Minibinder variants against the Helicobacter ATP synthase epsilon chain

The binder covers a surface of beta strands and adjoining loops on the Helicobacter ATP synthase epsilon chain, where aliphatic, aromatic and acidic side chains lie close together. It is a 63-residue minibinder that meets this surface mainly through its first two helices.

Target sequence: MALLKISVVVPEGEVYTGEVKSVVLPGVEGEFGVLYGHSNMITLLQAGVIEIETENQKEHIAINWGYAEVTNERVDILADGAVFIKKESDDRDDAISRAKKLLEDASSDRLAVSSVLAKIESL

Starting binder sequence: GVSLEEYQAALEILRSRQREALYLRRKGKISKEEYKKIISGLKEIADKAKDDPDLVKFLIKNN

Co-folded model of the target and the binder:
């Protein structure tokens, strides 16, 4: 199975790079999934969580907003802010805390943010 | 309204300008504050472009 290349970049540097089975992106018009071979597109991402599936587990990246450029073999994300929440890491609780603050700061719409915050808390 | 093709062309232009600003920031040619002003303006344009065909046509014509 061909893996999808993904890169998440913010002004401070690269938050994530890797090869993954799939990506689910928080598009401004709704969540959408990407696999290897997806048609080319560019879209805006809203405050939310990128879900990536590696060969072994699912990982999550919180973002406040950005652009996603999708091609057949890769997804390039240019975001204003992002936090990688690694499933099995010593700093997971700190990462979850930083992700919640990032999302709270990203939107004045408390109903929209609360559903995303609940998703992060259930991780 | 704005067609999907026109909107995606506008987003490509805005993303390219944001990548250029990021490059300049990383090379030290613009300050962090200048970078933030640029990307804030690009985001505002991107948010408006979905529903503003005159803005989209302007962006496409000037690229």
């Amino acid at each position: 199975m061909a893996l999808l290349k993904i890169s998440v970049v913010v002004p401070e540097g690269e938050v994530y790079t890797g090869e993954v089975k799939s990506v689910v992106l928080p598009g401004v018009e709704g969540e959408f999934g990407v696999l290897y071979g997806h048609s080319n597109m560019i879209t805006l991402l809203q405050a939310g969580v990128i879900e990536i599936e590696t060969e072994n587990q699912k990982e999550h990246i919180a973002i406040n907003w950005g652009y996603a450029e999708v091609t057949n073999e890769r997804v390039d994300i240019l975001a204003d802010g992002a936090v990688f929440i690694k499933k099995e890491s010593d700093d997971r609780d700190d990462a979850i805390s930083r992700a919640k603050k990032l999302l709270e700061d990203a939107s004045s719409d408390r109903l929209a943010v609360s559903s995303v915050l609940a998703k992060i808390e259930s991780l | 309204g704005v067609s999907l093709e026109e909107y995606q062309a506008a987003l490509e232009i805005l993303r390219s300008r944001q990548r250029e600003a990021l490059y300049l920031r990383r090379k030290g040619k613009i300050s962090k504050e200048e970078y933030k002003k640029i990307i804030s303006g690009l985001k505002e344009i991107a948010d408006k472009a979905k529903d503003d065909p005159d803005l989209v046509k302007f962006l496409i014509k000037n690229n």

All structures and binding outcomes here are computed predictions, and none has been checked by experiment. Each round makes one substitution in the working design, the best variant so far.

Round 1. In predicted binding, the L14M variant is severely impaired. Binder Leu14, in helix 1, rests against target Tyr67, whereas with methionine there is no reliable model of the complex. The branched shape of leucine may suit the ring better than a longer, flexible chain. Leu14 stays.

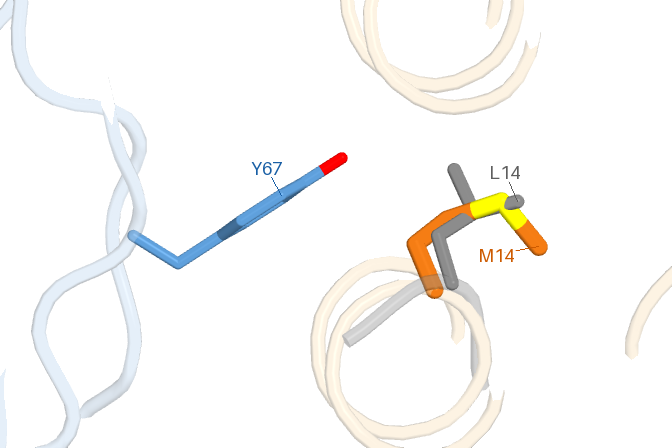
L14M beside target Tyr67, with the old side chain gray, the new one orange and target residues blue. The close-ups each come from a single predicted structure, whose polar contacts are dashed; the text counts only contacts that most of the models share.

Round 2. The E12K variant looks, by prediction, like a better binder than the working design. Binder Glu12, in helix 1, holds a negative charge close to target Glu69. Lysine removes that pairing and lies against target Ile42, while binder Gln8 gains a hydrogen bond to the Ile42 backbone. Relief of charge repulsion probably contributes to the gain. E12K is carried forward.

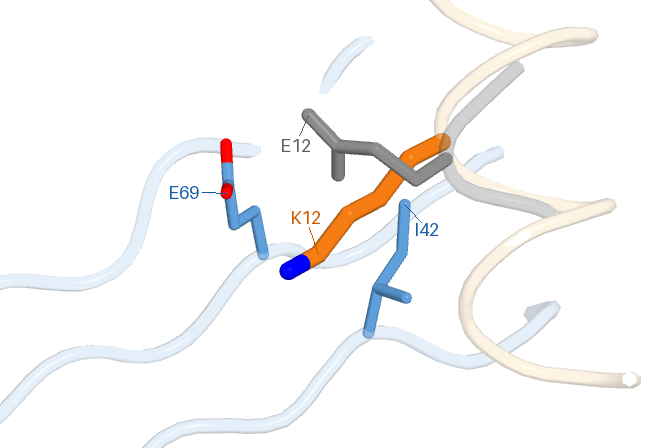
E12K with target Ile42 and Glu69.

Round 3. The computed effect of Q8K on binding is strongly detrimental. Binder Gln8, in helix 1, contacts target Met41 and Ile42 and hydrogen-bonds to the Ile42 backbone. The lysine variant cannot be placed with confidence, perhaps because a charged amine is a poor replacement for a neutral amide at this largely nonpolar spot. Gln8 is kept.

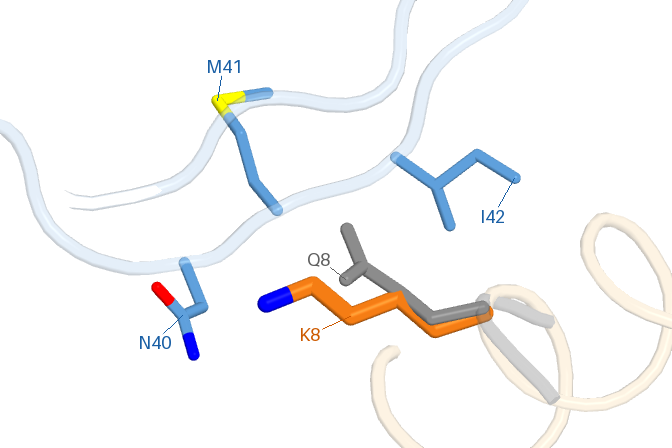
Q8K with target Asn40, Met41 and Ile42.

Round 4. The binder is altered by A46I, and its modelled grip on the target is greatly loosened. Binder Ala46, in helix 2, sets its methyl group against target Leu44. Isoleucine leaves the binding arrangement uncertain, suggesting too little room for a bulky, branched residue. The substitution is dropped.

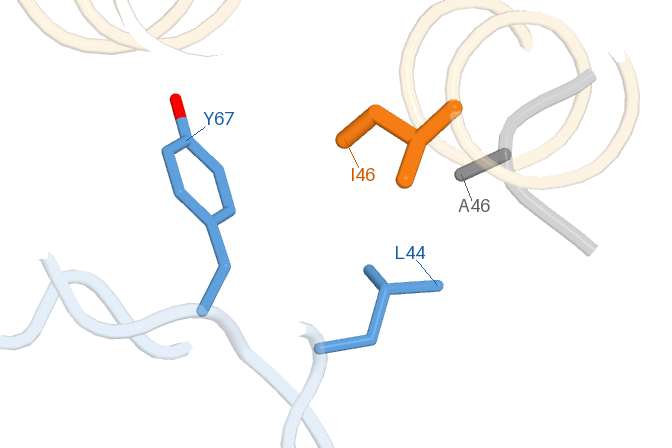
A46I with target Leu44 and Tyr67.

Round 5. A46M is predicted to weaken binding sharply. Methionine is unbranched and more adaptable than isoleucine, yet it too gives no dependable complex. Both results suggest that small size is what lets binder Ala46 fit against target Leu44, and alanine remains.

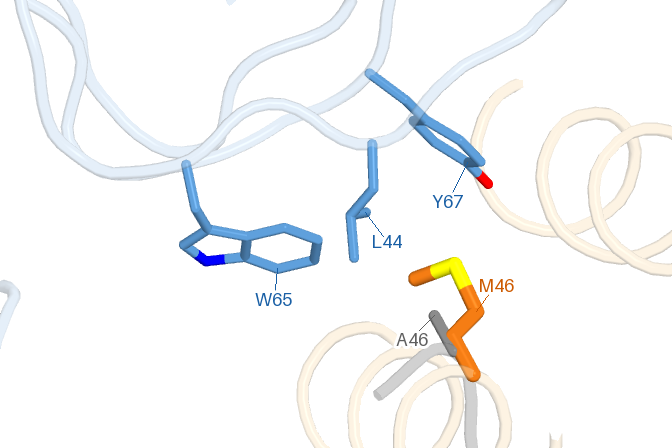
A46M with target Leu44, Trp65 and Tyr67.

Round 6. Introduced into the working design, L11M produces a large loss in predicted binding. Binder Leu11, in helix 1, sits on the target strand at Ile42 and Thr43. The methionine variant has no well-defined placement, so hydrophobicity alone seems insufficient here. Leu11 is retained.

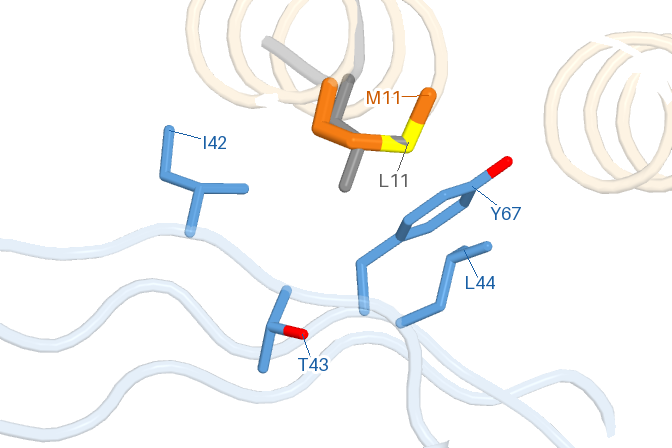
L11M with target Ile42, Thr43, Leu44 and Tyr67.

Round 7. Binding-wise, the L42F variant is predicted to be heavily impaired. Binder Leu42, in helix 2, only grazes target Tyr67, as does phenylalanine, and binder Gln18 even gains a hydrogen bond to that tyrosine. These contacts do not explain the loss. The working design is unchanged.

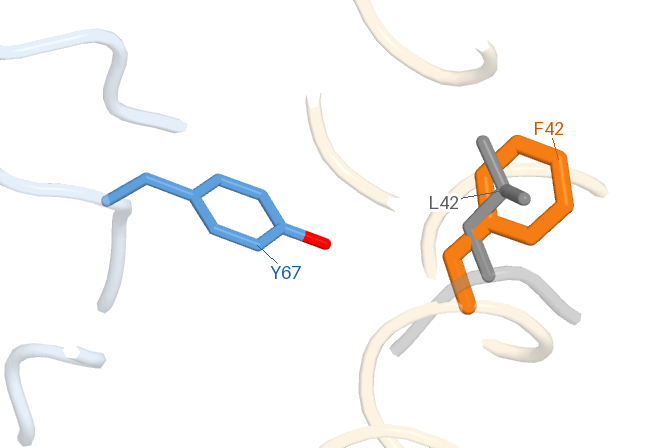
L42F with target Tyr67.

Round 8. The K50R variant is modelled as neither a better nor a worse binder than the working design. Lys50, in a binder loop, forms a salt bridge with target Glu29, while arginine only brushes target Val28 and Glu29. The bridge may matter little, or a nearby positive charge may be enough. Lys50 stays.

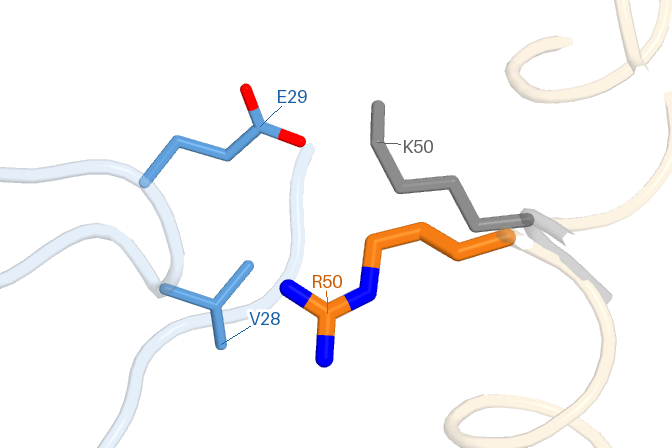
K50R with target Val28 and Glu29.

Round 9. The predicted effect of Q18R on binding is highly unfavorable. Binder Gln18, in helix 1, lies against target Tyr67 and Leu78. Arginine yields no trustworthy bound structure, possibly because its longer, charged side chain is hard to accommodate against these residues. Q18R is set aside.

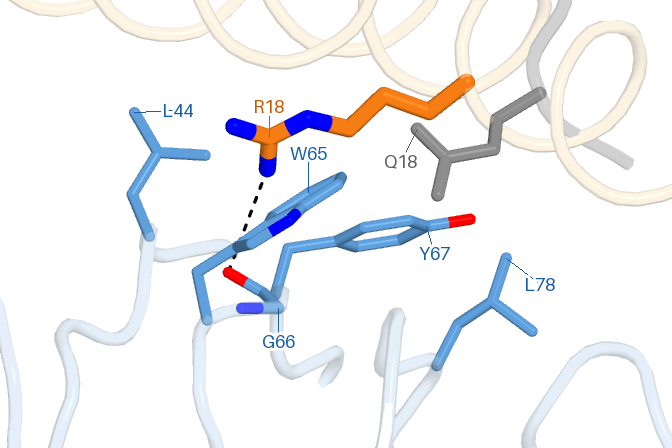
Q18R with target Leu44, Trp65, Tyr67 and Leu78.

Round 10. With R19F, the binder's expected hold on the target becomes much looser. Binder Arg19, in helix 1, makes only glancing contact with target Glu69 and Leu78, yet the phenylalanine variant has no clear binding mode. Losing a positive charge beside an acidic surface is a plausible cause. Arg19 is kept.

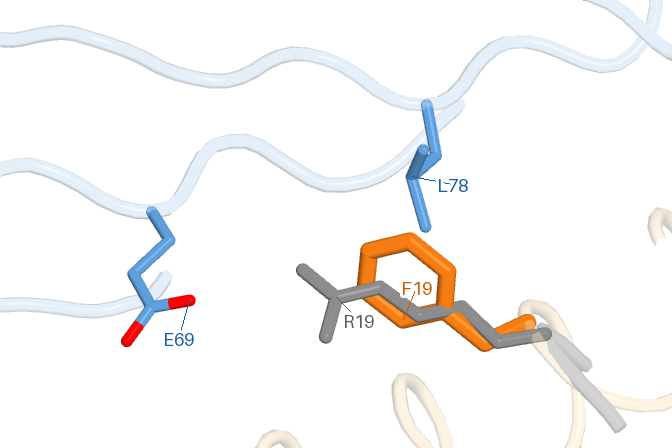
R19F with target Glu69 and Leu78.

Round 11. L14V is predicted to weaken binding greatly. The contact between binder Leu14 and target Tyr67 gives way to an uncertain complex. Valine is shorter and less favorable in a helix, so it may fall short of the ring or unsettle helix 1. Leucine remains.

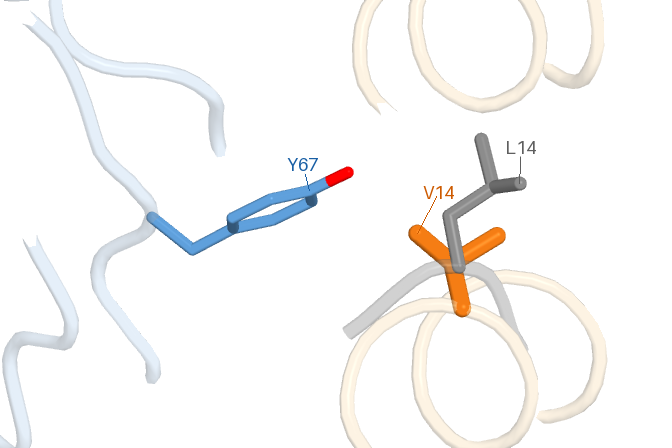
L14V with target Tyr67.

Round 12. Placed in the working design, L14E produces a steep loss in computed binding. A carboxylate replaces the nonpolar group facing target Tyr67, and no reliable placement results. Since methionine and valine also fare badly, binder position 14 appears to need both the shape and the hydrophobicity of leucine, which is retained.

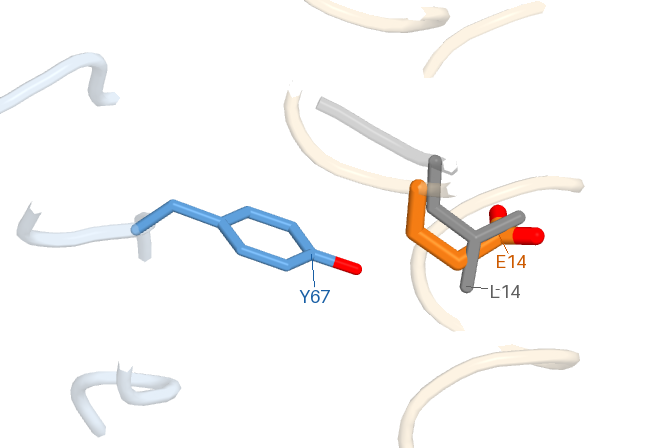
L14E with target Tyr67.

Round 13. In predicted binding, the L4E variant is improved. Neither leucine nor glutamate at binder position 4 keeps a steady contact with the target, so the interface offers no explanation. Glutamate near the start of helix 1 might stabilize the binder by complementing the helix dipole. L4E joins E12K in the working design.

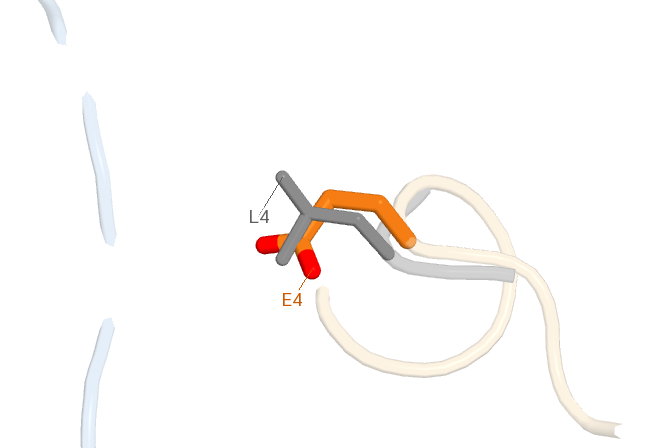
L4E, with no target residue close enough to be drawn.

Round 14. The L11R variant looks like a far worse binder than the working design in the predictions. Binder Leu11 now lies across target Ile42, Thr43 and Leu44, and with arginine the binder finds no convincing position. Burying a long, charged side chain on this mostly nonpolar strand is probably costly. Leu11 stays.

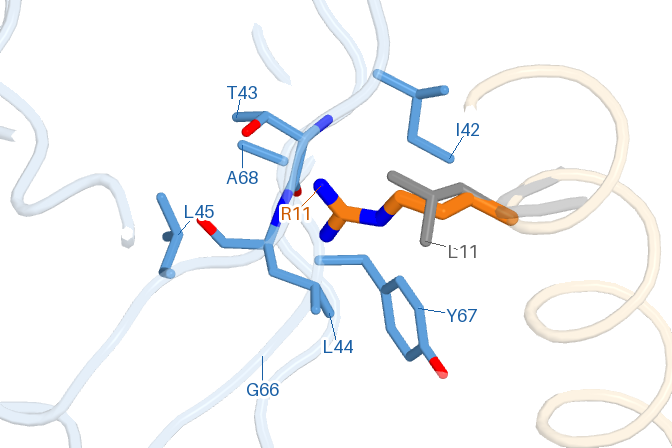
L11R laid onto the earlier design's pose, with target residues including Ile42, Thr43, Leu44 and Tyr67.

Round 15. The modelled effect of R26H on binding is detrimental. Binder Arg26, in helix 1, hydrogen-bonds to the backbone of target Val10 and Pro11, while histidine keeps only the Pro11 bond, probably for lack of reach. Binder Leu22 gains contact with target Leu78, and binder Tyr35 a hydrogen bond to target Asp80, but these apparently do not compensate. Arg26 is kept.

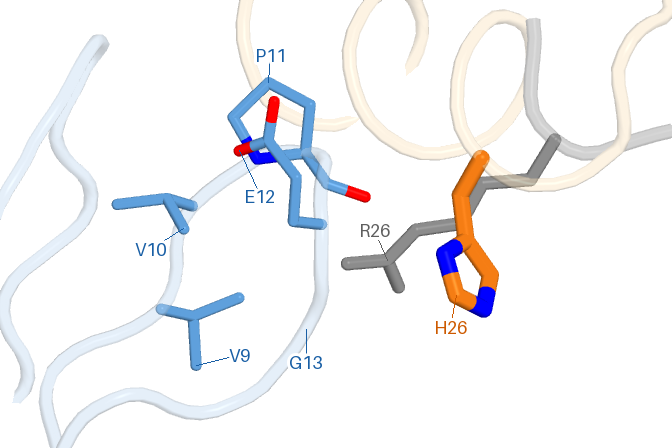
R26H with target Val9 through Gly13.

Round 16. The binder is altered by Y7V, and its predicted grip is greatly loosened. Binder Tyr7, in helix 1, just reaches target Leu44, whereas valine makes no lasting contact. Elsewhere, binder Gln8 and Leu11 lose their packing against target Ile42 and Thr43, respectively, and binder Lys50 loses its bridge to target Glu29. Binder Leu22 gains contact with target Val10 and Leu78, and binder Arg26 with target Pro11. This shift suggests that tyrosine helps set how the binder sits, and it remains.

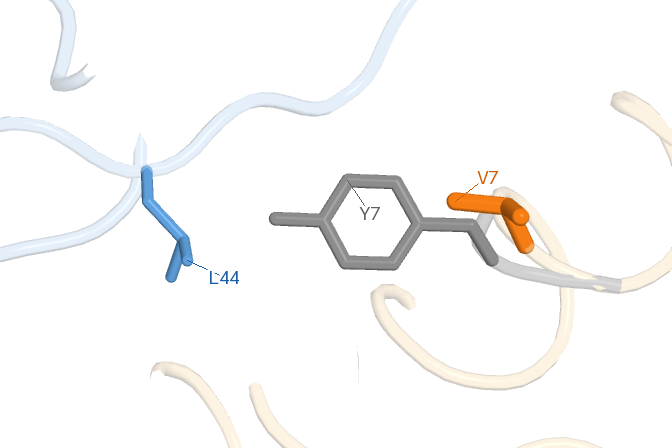
Y7V with target Leu44.

Round 17. R15K is predicted to strengthen binding greatly. Binder Arg15, in helix 1, contacts target Ile42, Tyr67 and Glu69, forming a salt bridge with the last. Lysine preserves all of this, touches target Leu78 and also bridges to target Asp76. Binder Arg19 meanwhile trades its Leu78 contact for a salt bridge to Asp76. The compact amine may fit between the acidic groups better than a broad guanidinium does. R15K is carried forward.

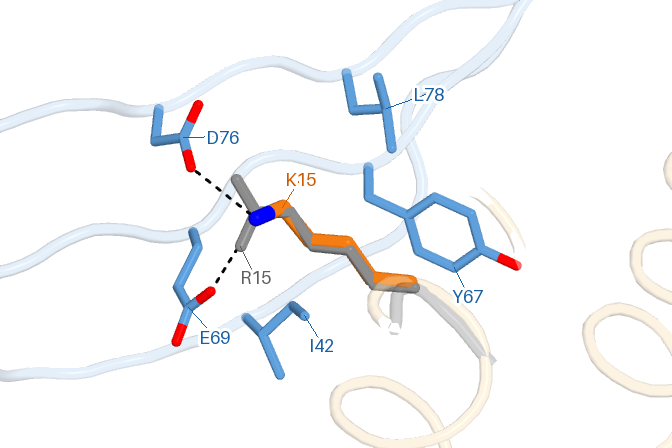
R15K with target Ile42, Tyr67, Glu69, Asp76 and Leu78.

Round 18. Introduced into the working design, R25G produces a loss in expected binding. Binder Arg25, in helix 1, forms a salt bridge with Glu12 in a target loop, and glycine has no persistent contact. Both the missing charge pair and a more flexible helix could contribute. Arg25 stays.

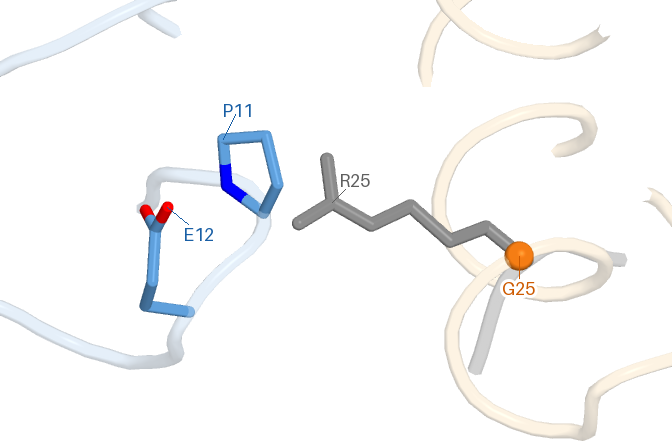
R25G with target Pro11 and Glu12.

Round 19. The Q18R variant, now in a background that includes L4E and R15K, is again severely impaired in predicted binding. Binder Gln18 rests on target Leu78, and arginine leaves the complex poorly defined. The repeated loss suggests a mismatch at the position itself. Gln18 is retained.

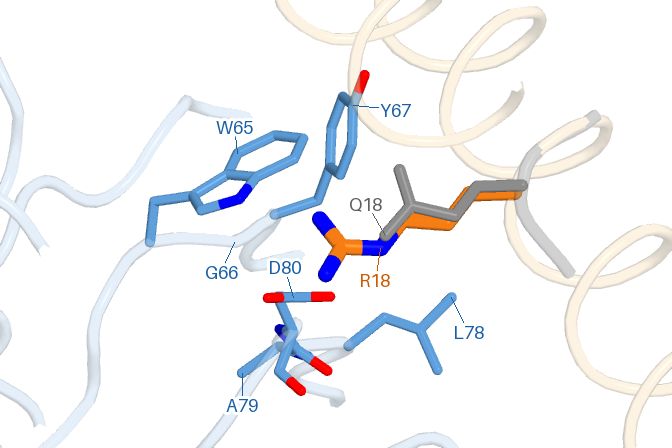
Q18R with target Trp65, Tyr67, Leu78 and Asp80.

The highest-ranked design in the series carries L4E, E12K and R15K. It has a confidently modelled interface and is predicted to bind far better than the starting design.

Final binder sequence: GVSEEEYQAALKILKSRQREALYLRRKGKISKEEYKKIISGLKEIADKAKDDPDLVKFLIKNN

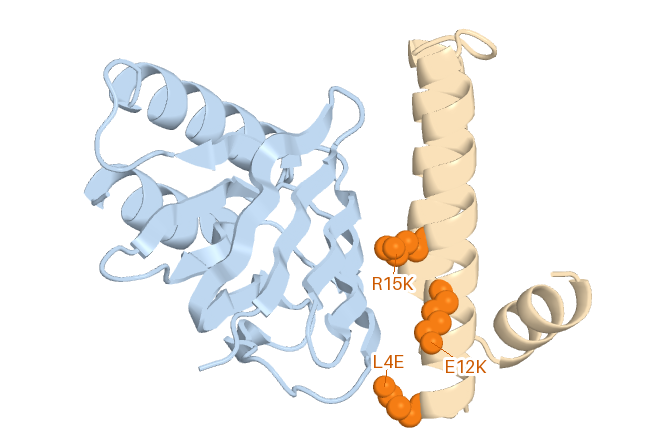
The whole final complex, with the target pale blue, the binder pale orange and the side chains that differ from the start as orange spheres.

Against this target, the predictions favor a closely fitted, largely nonpolar center. Binder Leu11 covers target Ile42 to Leu44, binder Leu14 meets target Tyr67, and the small binder Ala46 sits against target Leu44. Neutral glutamines suit binder position 8, which bonds to the target Ile42 backbone, and position 18, which lies on target Leu78. Binder Leu22 and Tyr35 on target Pro11, and binder Ile39 and Lys43 on target Trp65, complete the packing, though no round varies them.

Around this center, the predictions favor positive side chains. Binder Lys15 pairs with target Glu69 and Asp76, binder Arg19 with target Asp76, and binder Arg25 with target Glu12, while binder Arg26 reaches the backbone of target Val10 and Pro11. In the binder, lysine is preferred over glutamate at position 12 and over arginine at 15, and either lysine or arginine serves at 50. Away from the interface, glutamate ranks above leucine at 4.

The predictions argue against extra bulk at binder position 46, replacing the leucines at 11 and 14 even with methionine, long positive side chains at 8 and 18, and an acidic residue beside target Glu69. They also call for care with binder Tyr7, Arg19 and Leu42, where the substitutions tried are very costly even though the side chains they replace touch the target only lightly.